Fitting a nanobody to a truncated hemoglobin

The site on this group 1 truncated hemoglobin from Sulfobacillus poses a mixed chemical problem. Its largely helical surface sets methionine, isoleucine and leucine beside hydroxyl groups and charges, so a binder must cover greasy patches without leaving polar groups buried and unpaired. All structures and outcomes here are computed, and none is measured in a laboratory.

Target: MSYESTPTLYEKYGAAIDRVVSLFYQKVLDDKDLQPFFLGVNMDRQKKHMSAFITYALGGPNNYNGKNMEAAHRKLKITDHHFDAVSKHLSDSLEQFSVEDSDRMIILSTIERLREAIVGV

Starting nanobody: QVQLQESGGGLVQAGGSLRLSCAASGSTSGILVMGWYRQAPGKLRELVAAISDVGLITYADSVKGRFTISRDNAKNTVYLQMNSLKAEDTAVYYCNAYARIRGKLLQYWGQGTQVTVSS

Structure prediction before any mutation:
């Protein structure tokens, strides 16, 4: 058995990340349960932050800082329901751009690891 | 580095069952997803089932309701319970893992185990 030098998932999907993120935020902003968290928020900046996170999850250049994610969500009173809705919108957006099931699991599991840092803080 | 060792393959009659195991060793704390792919002669390798470190599971449509993936985190081992086997399930089954090690996302494969379903 040898270590295989396989192209990262970023090499496979990197060109689509910005479009996935745009669709993701369209779904999020259409969701009445999630809309209030984004009032007054600079959405261009949010899209850049989410693109950096997905880039990291796919094994690309790492500009993601997990401490910034936790600090940004402190005192927002995010529930498990909100977290699940965000995760579903991301999964649906990735599926629309034909990201394969097992590749989507990498991204969704990376998101899921953030739940304890985000929910109820 | 992650090493994957499959076991449990073999010859079985149609309608029968097999249980595959894949034990991961080495730098296992970074494993995000483990799963099973299969490849029949002349076909592309295809996903069968995968399970993540946080319990997310997916199955190929062709195996839903017949196959069950599970994980024993203490042993770093995933299992594929294959029931109601059909001739089209005949293939080499490969264990696969994605692991994040020092920020880098790496993919590992086992050597494969043959499953043959006689009709």

Numbering runs sequentially along each chain and follows no antibody scheme. Each mutant is compared with the parent sequence, the best design so far.

1. What does serine 29 to isoleucine do in the binder's CDR1 loop? The serine only grazes target Arg113. The modelled interface improves, and this mutant becomes the parent sequence. Ile29 hydrogen-bonds to Arg113 through its backbone, while binder Arg100 gains a hydrogen bond to target Thr110. The benefit may come from how the loop settles.

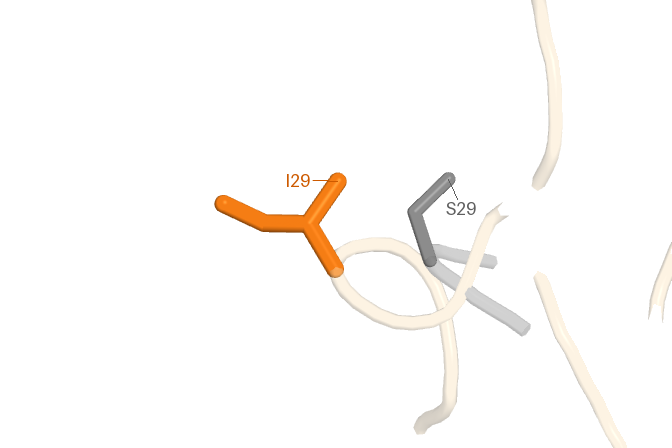
Serine 29 to isoleucine, with the old side chain gray and the new one orange; target residues, blue in these close-ups, are too distant to appear here. The close-ups each come from a single predicted structure, whose polar contacts are dashed; only those that persist from model to model count as bonds in the text.

2. How does leucine 32 to tryptophan fare in the same loop? The leucine rests against target Ser109 and Arg113. The modelled interface deteriorates sharply, so the edit is dropped. No reliable binding arrangement emerges, perhaps because the large ring fits poorly among its present neighbours.

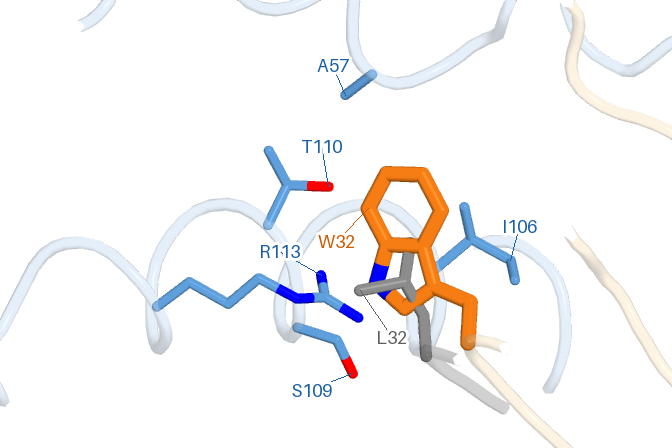
Leucine 32 to tryptophan, near target Ile106, Ser109 and Arg113.

3. What follows from leucine 56 to aspartate in CDR2? The leucine lies against target Met105 and Leu108. The modelled interface is essentially unchanged, and the parent sequence stays. Asp56 keeps the Met105 contact but loses Leu108, suggesting that this position is exposed enough to tolerate a charge.

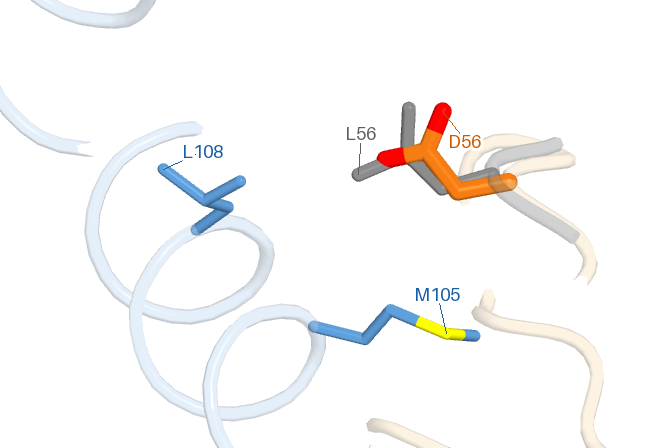
Leucine 56 to aspartate, beside target Met105 and Leu108.

4. What about serine 52 to leucine in CDR2, with glycine 103 to leucine in CDR3? The serine brushes target Met105 and Ser109, and the glycine brushes target Tyr56. The pair is set aside after a steep deterioration in the modelled interface. The nanobody finds no dependable placement. Either small residue may occupy a spot with little spare room.

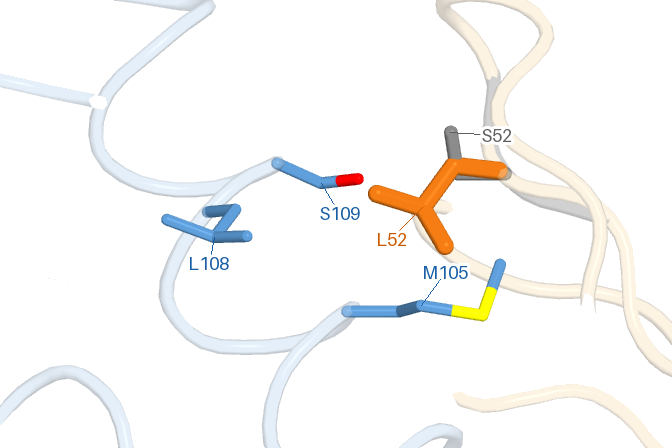
Serine 52 to leucine, overlaid on the parent sequence's pose, with target Met105, Leu108 and Ser109.

5. What happens with aspartate 53 to glycine, valine 54 to alanine and arginine 100 to glutamate? In CDR2, Asp53 hydrogen-bonds to target Ser109 and forms a salt bridge with Arg113, while Val54 touches target Glu112. In CDR3, Arg100 hydrogen-bonds to target Thr110 and the backbone of Tyr56 and Ala57. The modelled interface deteriorates badly, and none of the edits is kept. The docking is uncertain, plausibly because polar links vanish from both loops at once.

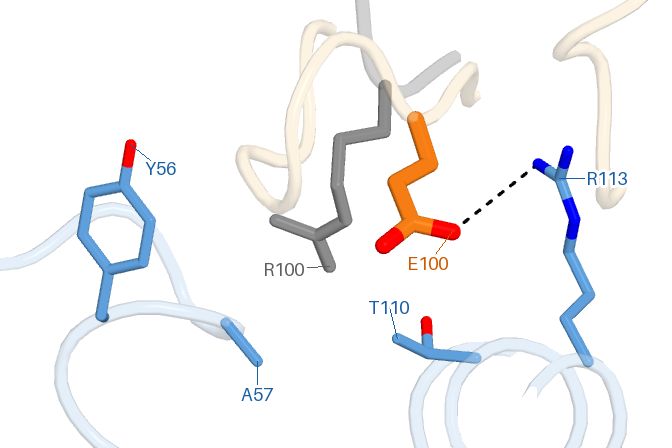
Arginine 100 to glutamate, with target Tyr56, Ala57, Thr110 and Arg113.

6. How does the interface respond to tyrosine 98 to aspartate in CDR3? The ring packs against target Leu9 and Ile106. A large deterioration in the modelled interface rules this mutant out. Asp98 still reaches Ile106 but loses Leu9, and binder Leu105 leaves target Gly59. A short, charged side chain is probably poor cover for this hydrophobic patch.

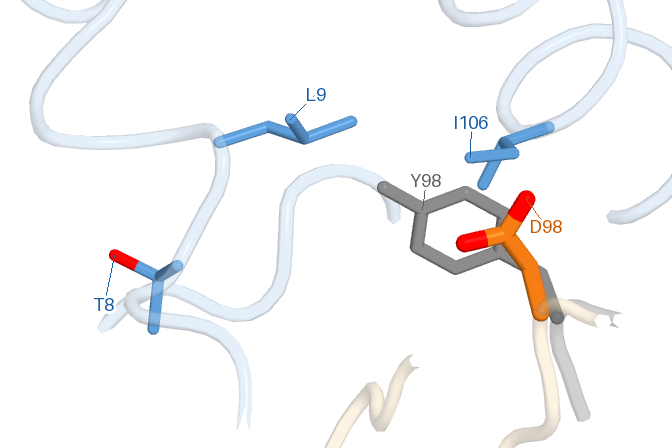
Tyrosine 98 to aspartate, near target Leu9 and Ile106.

7. What does arginine 100 to leucine do alone? Besides making its hydrogen bonds, the arginine leans on target Tyr56 and Ala57. The modelled interface deteriorates severely, leaving the parent sequence in place. No convincing complex forms. Arginine can donate hydrogen bonds to backbone carbonyls, which neither leucine nor the earlier glutamate side chain can do, and that is the likely loss.

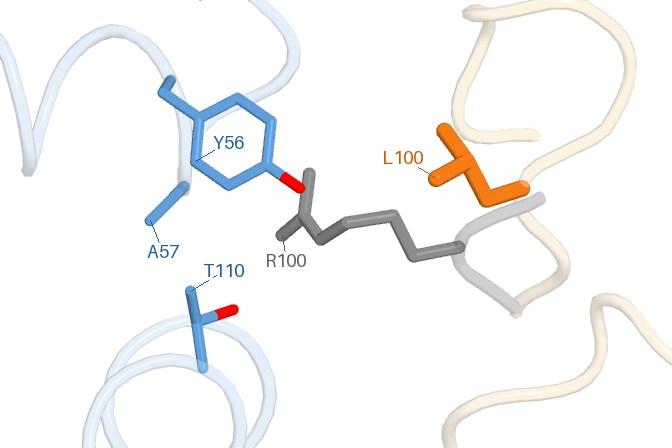
Arginine 100 to leucine, with target Tyr56, Ala57 and Thr110.

8. Where do leucine 32 to tyrosine, aspartate 53 to tryptophan and glycine 103 to arginine lead? Leu32 and Asp53 both engage target Ser109 and Arg113, while Gly103 skims target Tyr56. All are discarded, as the modelled interface deteriorates greatly. The nanobody shifts: Tyr32 has no lasting contact, Trp53 lies on target Ile106 and Ser109, and Arg103 just reaches target Thr8. The salt bridge and CDR1's backbone hydrogen bonds to Arg113 disappear, which may explain the decline.

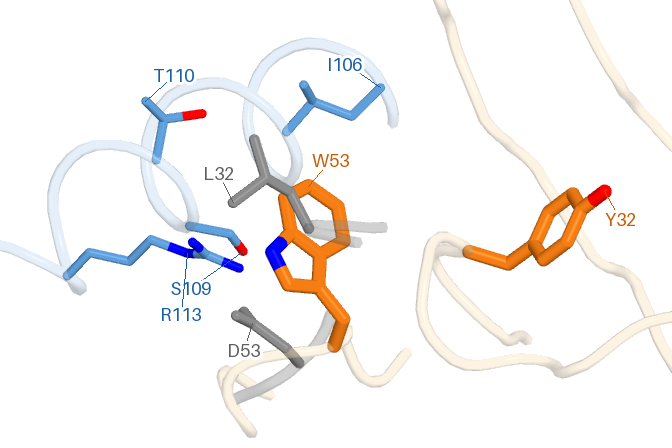
Aspartate 53 to tryptophan and leucine 32 to tyrosine, with target Ile106, Ser109 and Arg113.

9. What comes of leucine 56 to tryptophan with leucine 106 to glutamate? Binder Leu56 touches target Met105 and Leu108, whereas binder Leu106, in CDR3, has no regular partner. Here the modelled interface improves, and both edits join the parent sequence. Trp56 meets the same target residues, perhaps covering them more fully, and Glu106 stays clear of the target. The ring is the more obvious explanation, but neither edit is tested alone.

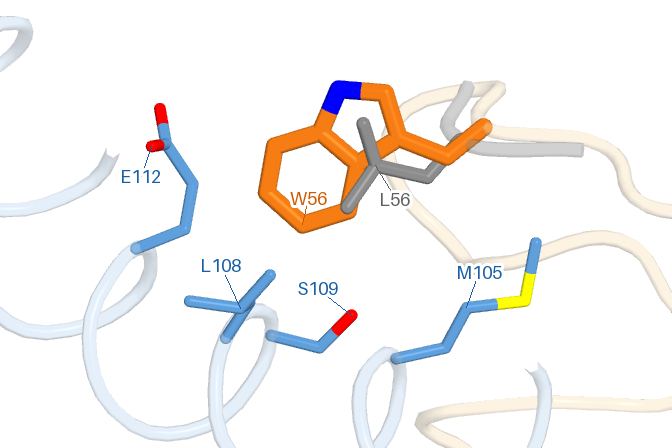
Leucine 56 to tryptophan, with target Met105, Leu108, Ser109 and Glu112.

10. How does leucine 32 to tryptophan behave alongside glycine 103 to tyrosine? The leucine contacts target Ser109 and Arg113, and the glycine lightly touches target Tyr56. The modelled interface deteriorates by a wide margin, and both edits are left behind. With no trustworthy pose to inspect, crowding at either position is only a guess.

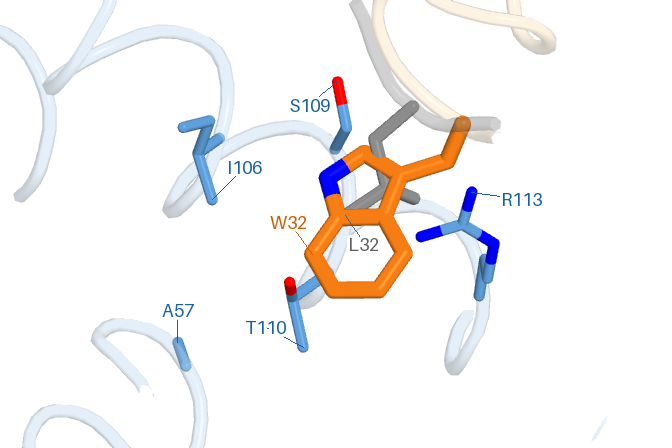
Leucine 32 to tryptophan, with target Ala57, Ile106, Ser109, Thr110 and Arg113.

11. What about the smaller side chain of leucine 32 to alanine? The leucine again starts against target Ser109 and Arg113. The parent sequence stands, because the modelled interface deteriorates heavily. No clear binding mode is found, suggesting that a methyl group is too little to support this contact.

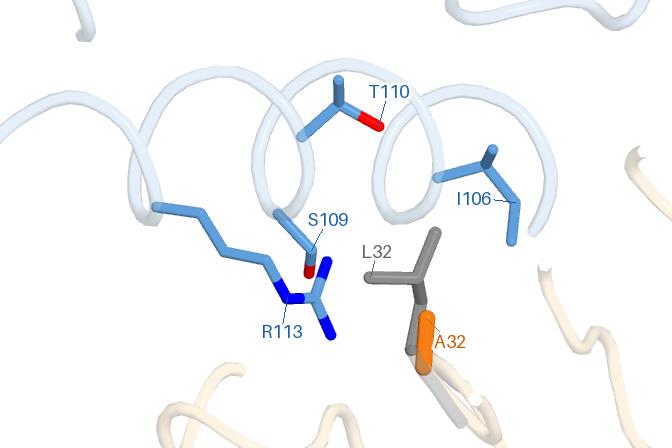
Leucine 32 to alanine, near target Ser109 and Arg113.

12. What is the effect of two conservative edits, leucine 32 to isoleucine and tyrosine 98 to phenylalanine? Leu32 sits on target Ser109 and Arg113, and Tyr98 on target Leu9 and Ile106. The modelled interface deteriorates markedly, so neither is retained. Phe98 preserves the ring's packing, but Ile32 makes only glancing contacts. Binder Ile29 and Asp53 lose their hydrogen bonds to target Arg113 and Ser109, respectively. Altered branching at 32 could be responsible, as could the missing hydroxyl at 98.

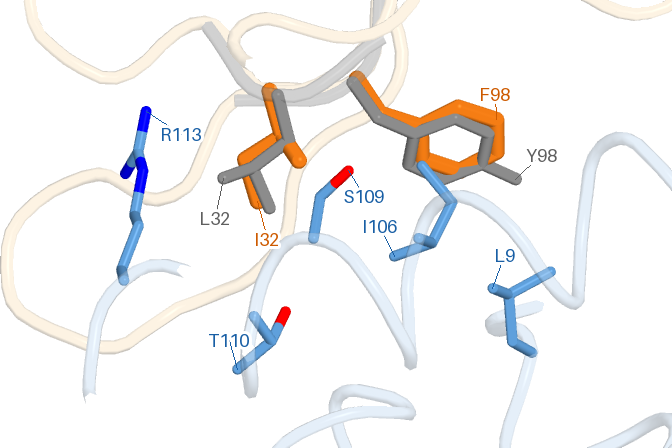
Leucine 32 to isoleucine and tyrosine 98 to phenylalanine, with target Leu9, Ile106, Ser109 and Arg113.

13. How do leucine 32 to arginine and valine 54 to isoleucine fare? The leucine touches target Ser109 and Arg113, and the valine target Glu112. A major deterioration in the modelled interface means the pair goes no further. The complex is poorly defined. Repulsion between the new arginine and Arg113 is plausible, though the isoleucine may contribute.

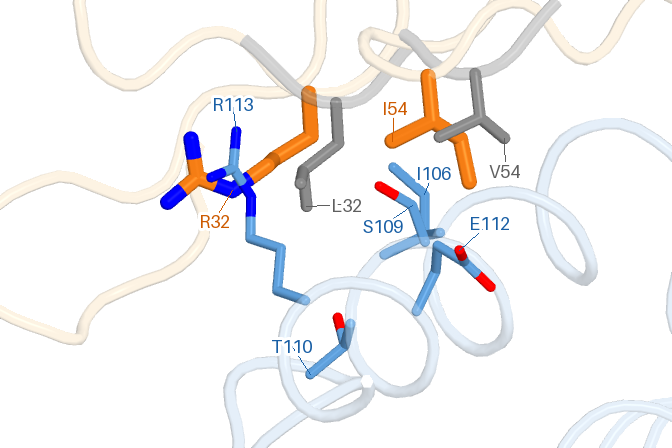
Leucine 32 to arginine and valine 54 to isoleucine, with target Ser109, Glu112 and Arg113.

14. What happens with leucine 32 to tryptophan, valine 33 to leucine and threonine 58 to proline? Leu32 contacts target Ser109 and Arg113, and its neighbour Val33 contacts target Met105 and Ile106. Thr58, in CDR2, hydrogen-bonds to target Asp101 and touches Ser102 and Met105. The modelled interface improves, and all three edits enter the parent sequence. The nanobody moves, leaving Trp32 on Arg113, Leu33 across Met105, Ile106 and Ser109, and Pro58 on Met105. Binder framework residue Tyr37 gains packing against Asp101, Ser102 and Met105, although CDR1's backbone hydrogen bonds to Arg113 are lost. The new pose may accommodate a tryptophan that the old one could not, but no single edit can take the credit.

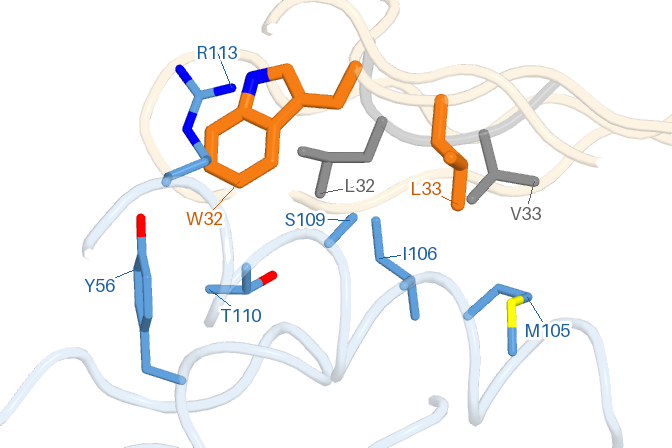
Valine 33 to leucine and leucine 32 to tryptophan, with target Met105, Ile106, Ser109 and Arg113.

15. What do tyrosine 98 to arginine and leucine 105 to phenylalanine do in CDR3? Tyr98 now hydrogen-bonds to target Ser102 and Asp103 as well as packing on Leu9 and Ile106. Binder Leu105 nestles against target Leu58, Gly59 and Ile106. The modelled interface deteriorates drastically, and the edits are not adopted. No credible docking remains, perhaps because charge, extra bulk or both disturb the packing around Ile106.

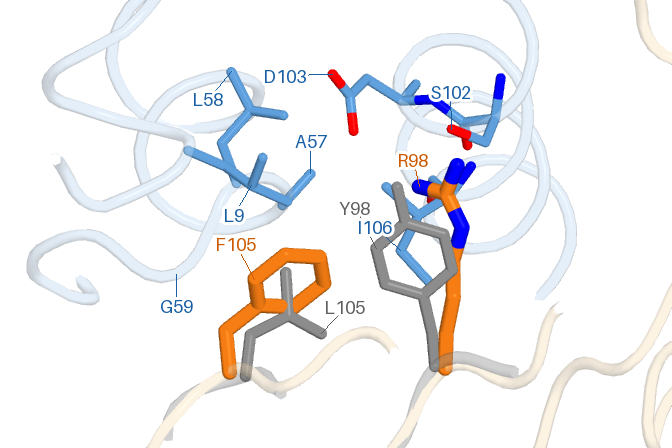
Tyrosine 98 to arginine and leucine 105 to phenylalanine, overlaid on the parent sequence's pose, with target Leu9, Leu58 and Ile106.

16. What does aspartate 53 to glutamate change? Binder Asp53 forms a salt bridge with target Arg113. The modelled interface deteriorates substantially, and the aspartate stays. The mutant has no well-defined pose despite its unchanged charge, suggesting that one extra methylene misplaces the carboxylate.

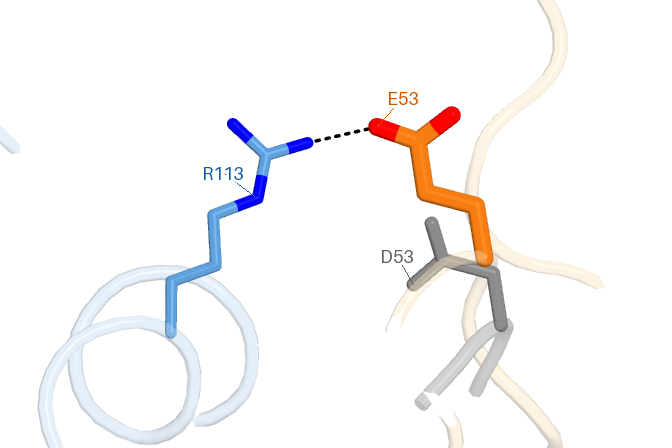
Aspartate 53 to glutamate, beside target Arg113.

The best design is mutant 14, whose interface is confidently predicted and far better in the model than the starting one. It carries Ile29, Trp32, Leu33, Trp56, Pro58 and Glu106.

Final nanobody: QVQLQESGGGLVQAGGSLRLSCAASGSTIGIWLMGWYRQAPGKLRELVAAISDVGWIPYADSVKGRFTISRDNAKNTVYLQMNSLKAEDTAVYYCNAYARIRGKLEQYWGQGTQVTVSS

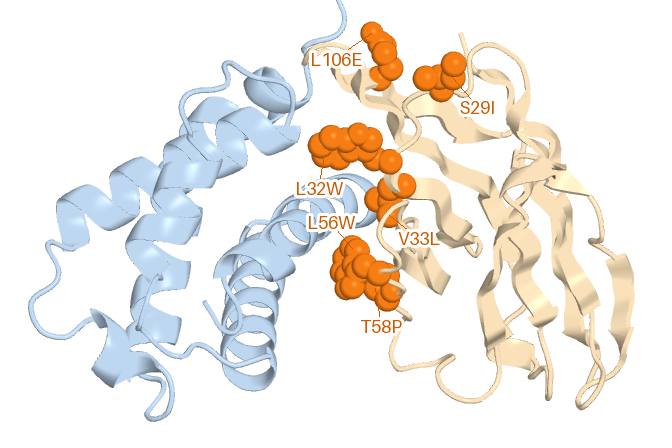
The final complex, with the target pale blue, the binder pale orange and side chains that differ from the start as orange spheres.

The predictions favor hydrophobic cover for target Met105, Ile106 and Leu108, supplied by binder Leu33, Trp56 and Pro58 with help from framework Tyr37 and Leu47. In CDR3, they favor tyrosine at 98, packing on target Leu9 and hydrogen-bonding to Ser102 and Asp103, with binder Leu105 alongside. Around this core, they favor a short acid at binder position 53 for target Arg113, and arginine at 100 for the backbone of target Tyr56 and Ala57.

The models argue against a charge at binder position 98, a longer acid at 53 and the removal of Arg100. Larger residues at 52 and 103 also look risky, though they are tested only in combinations. Position 32 depends on its surroundings: leucine is preferred in the earlier pose, and tryptophan is favored only in the company of Leu33 and Pro58.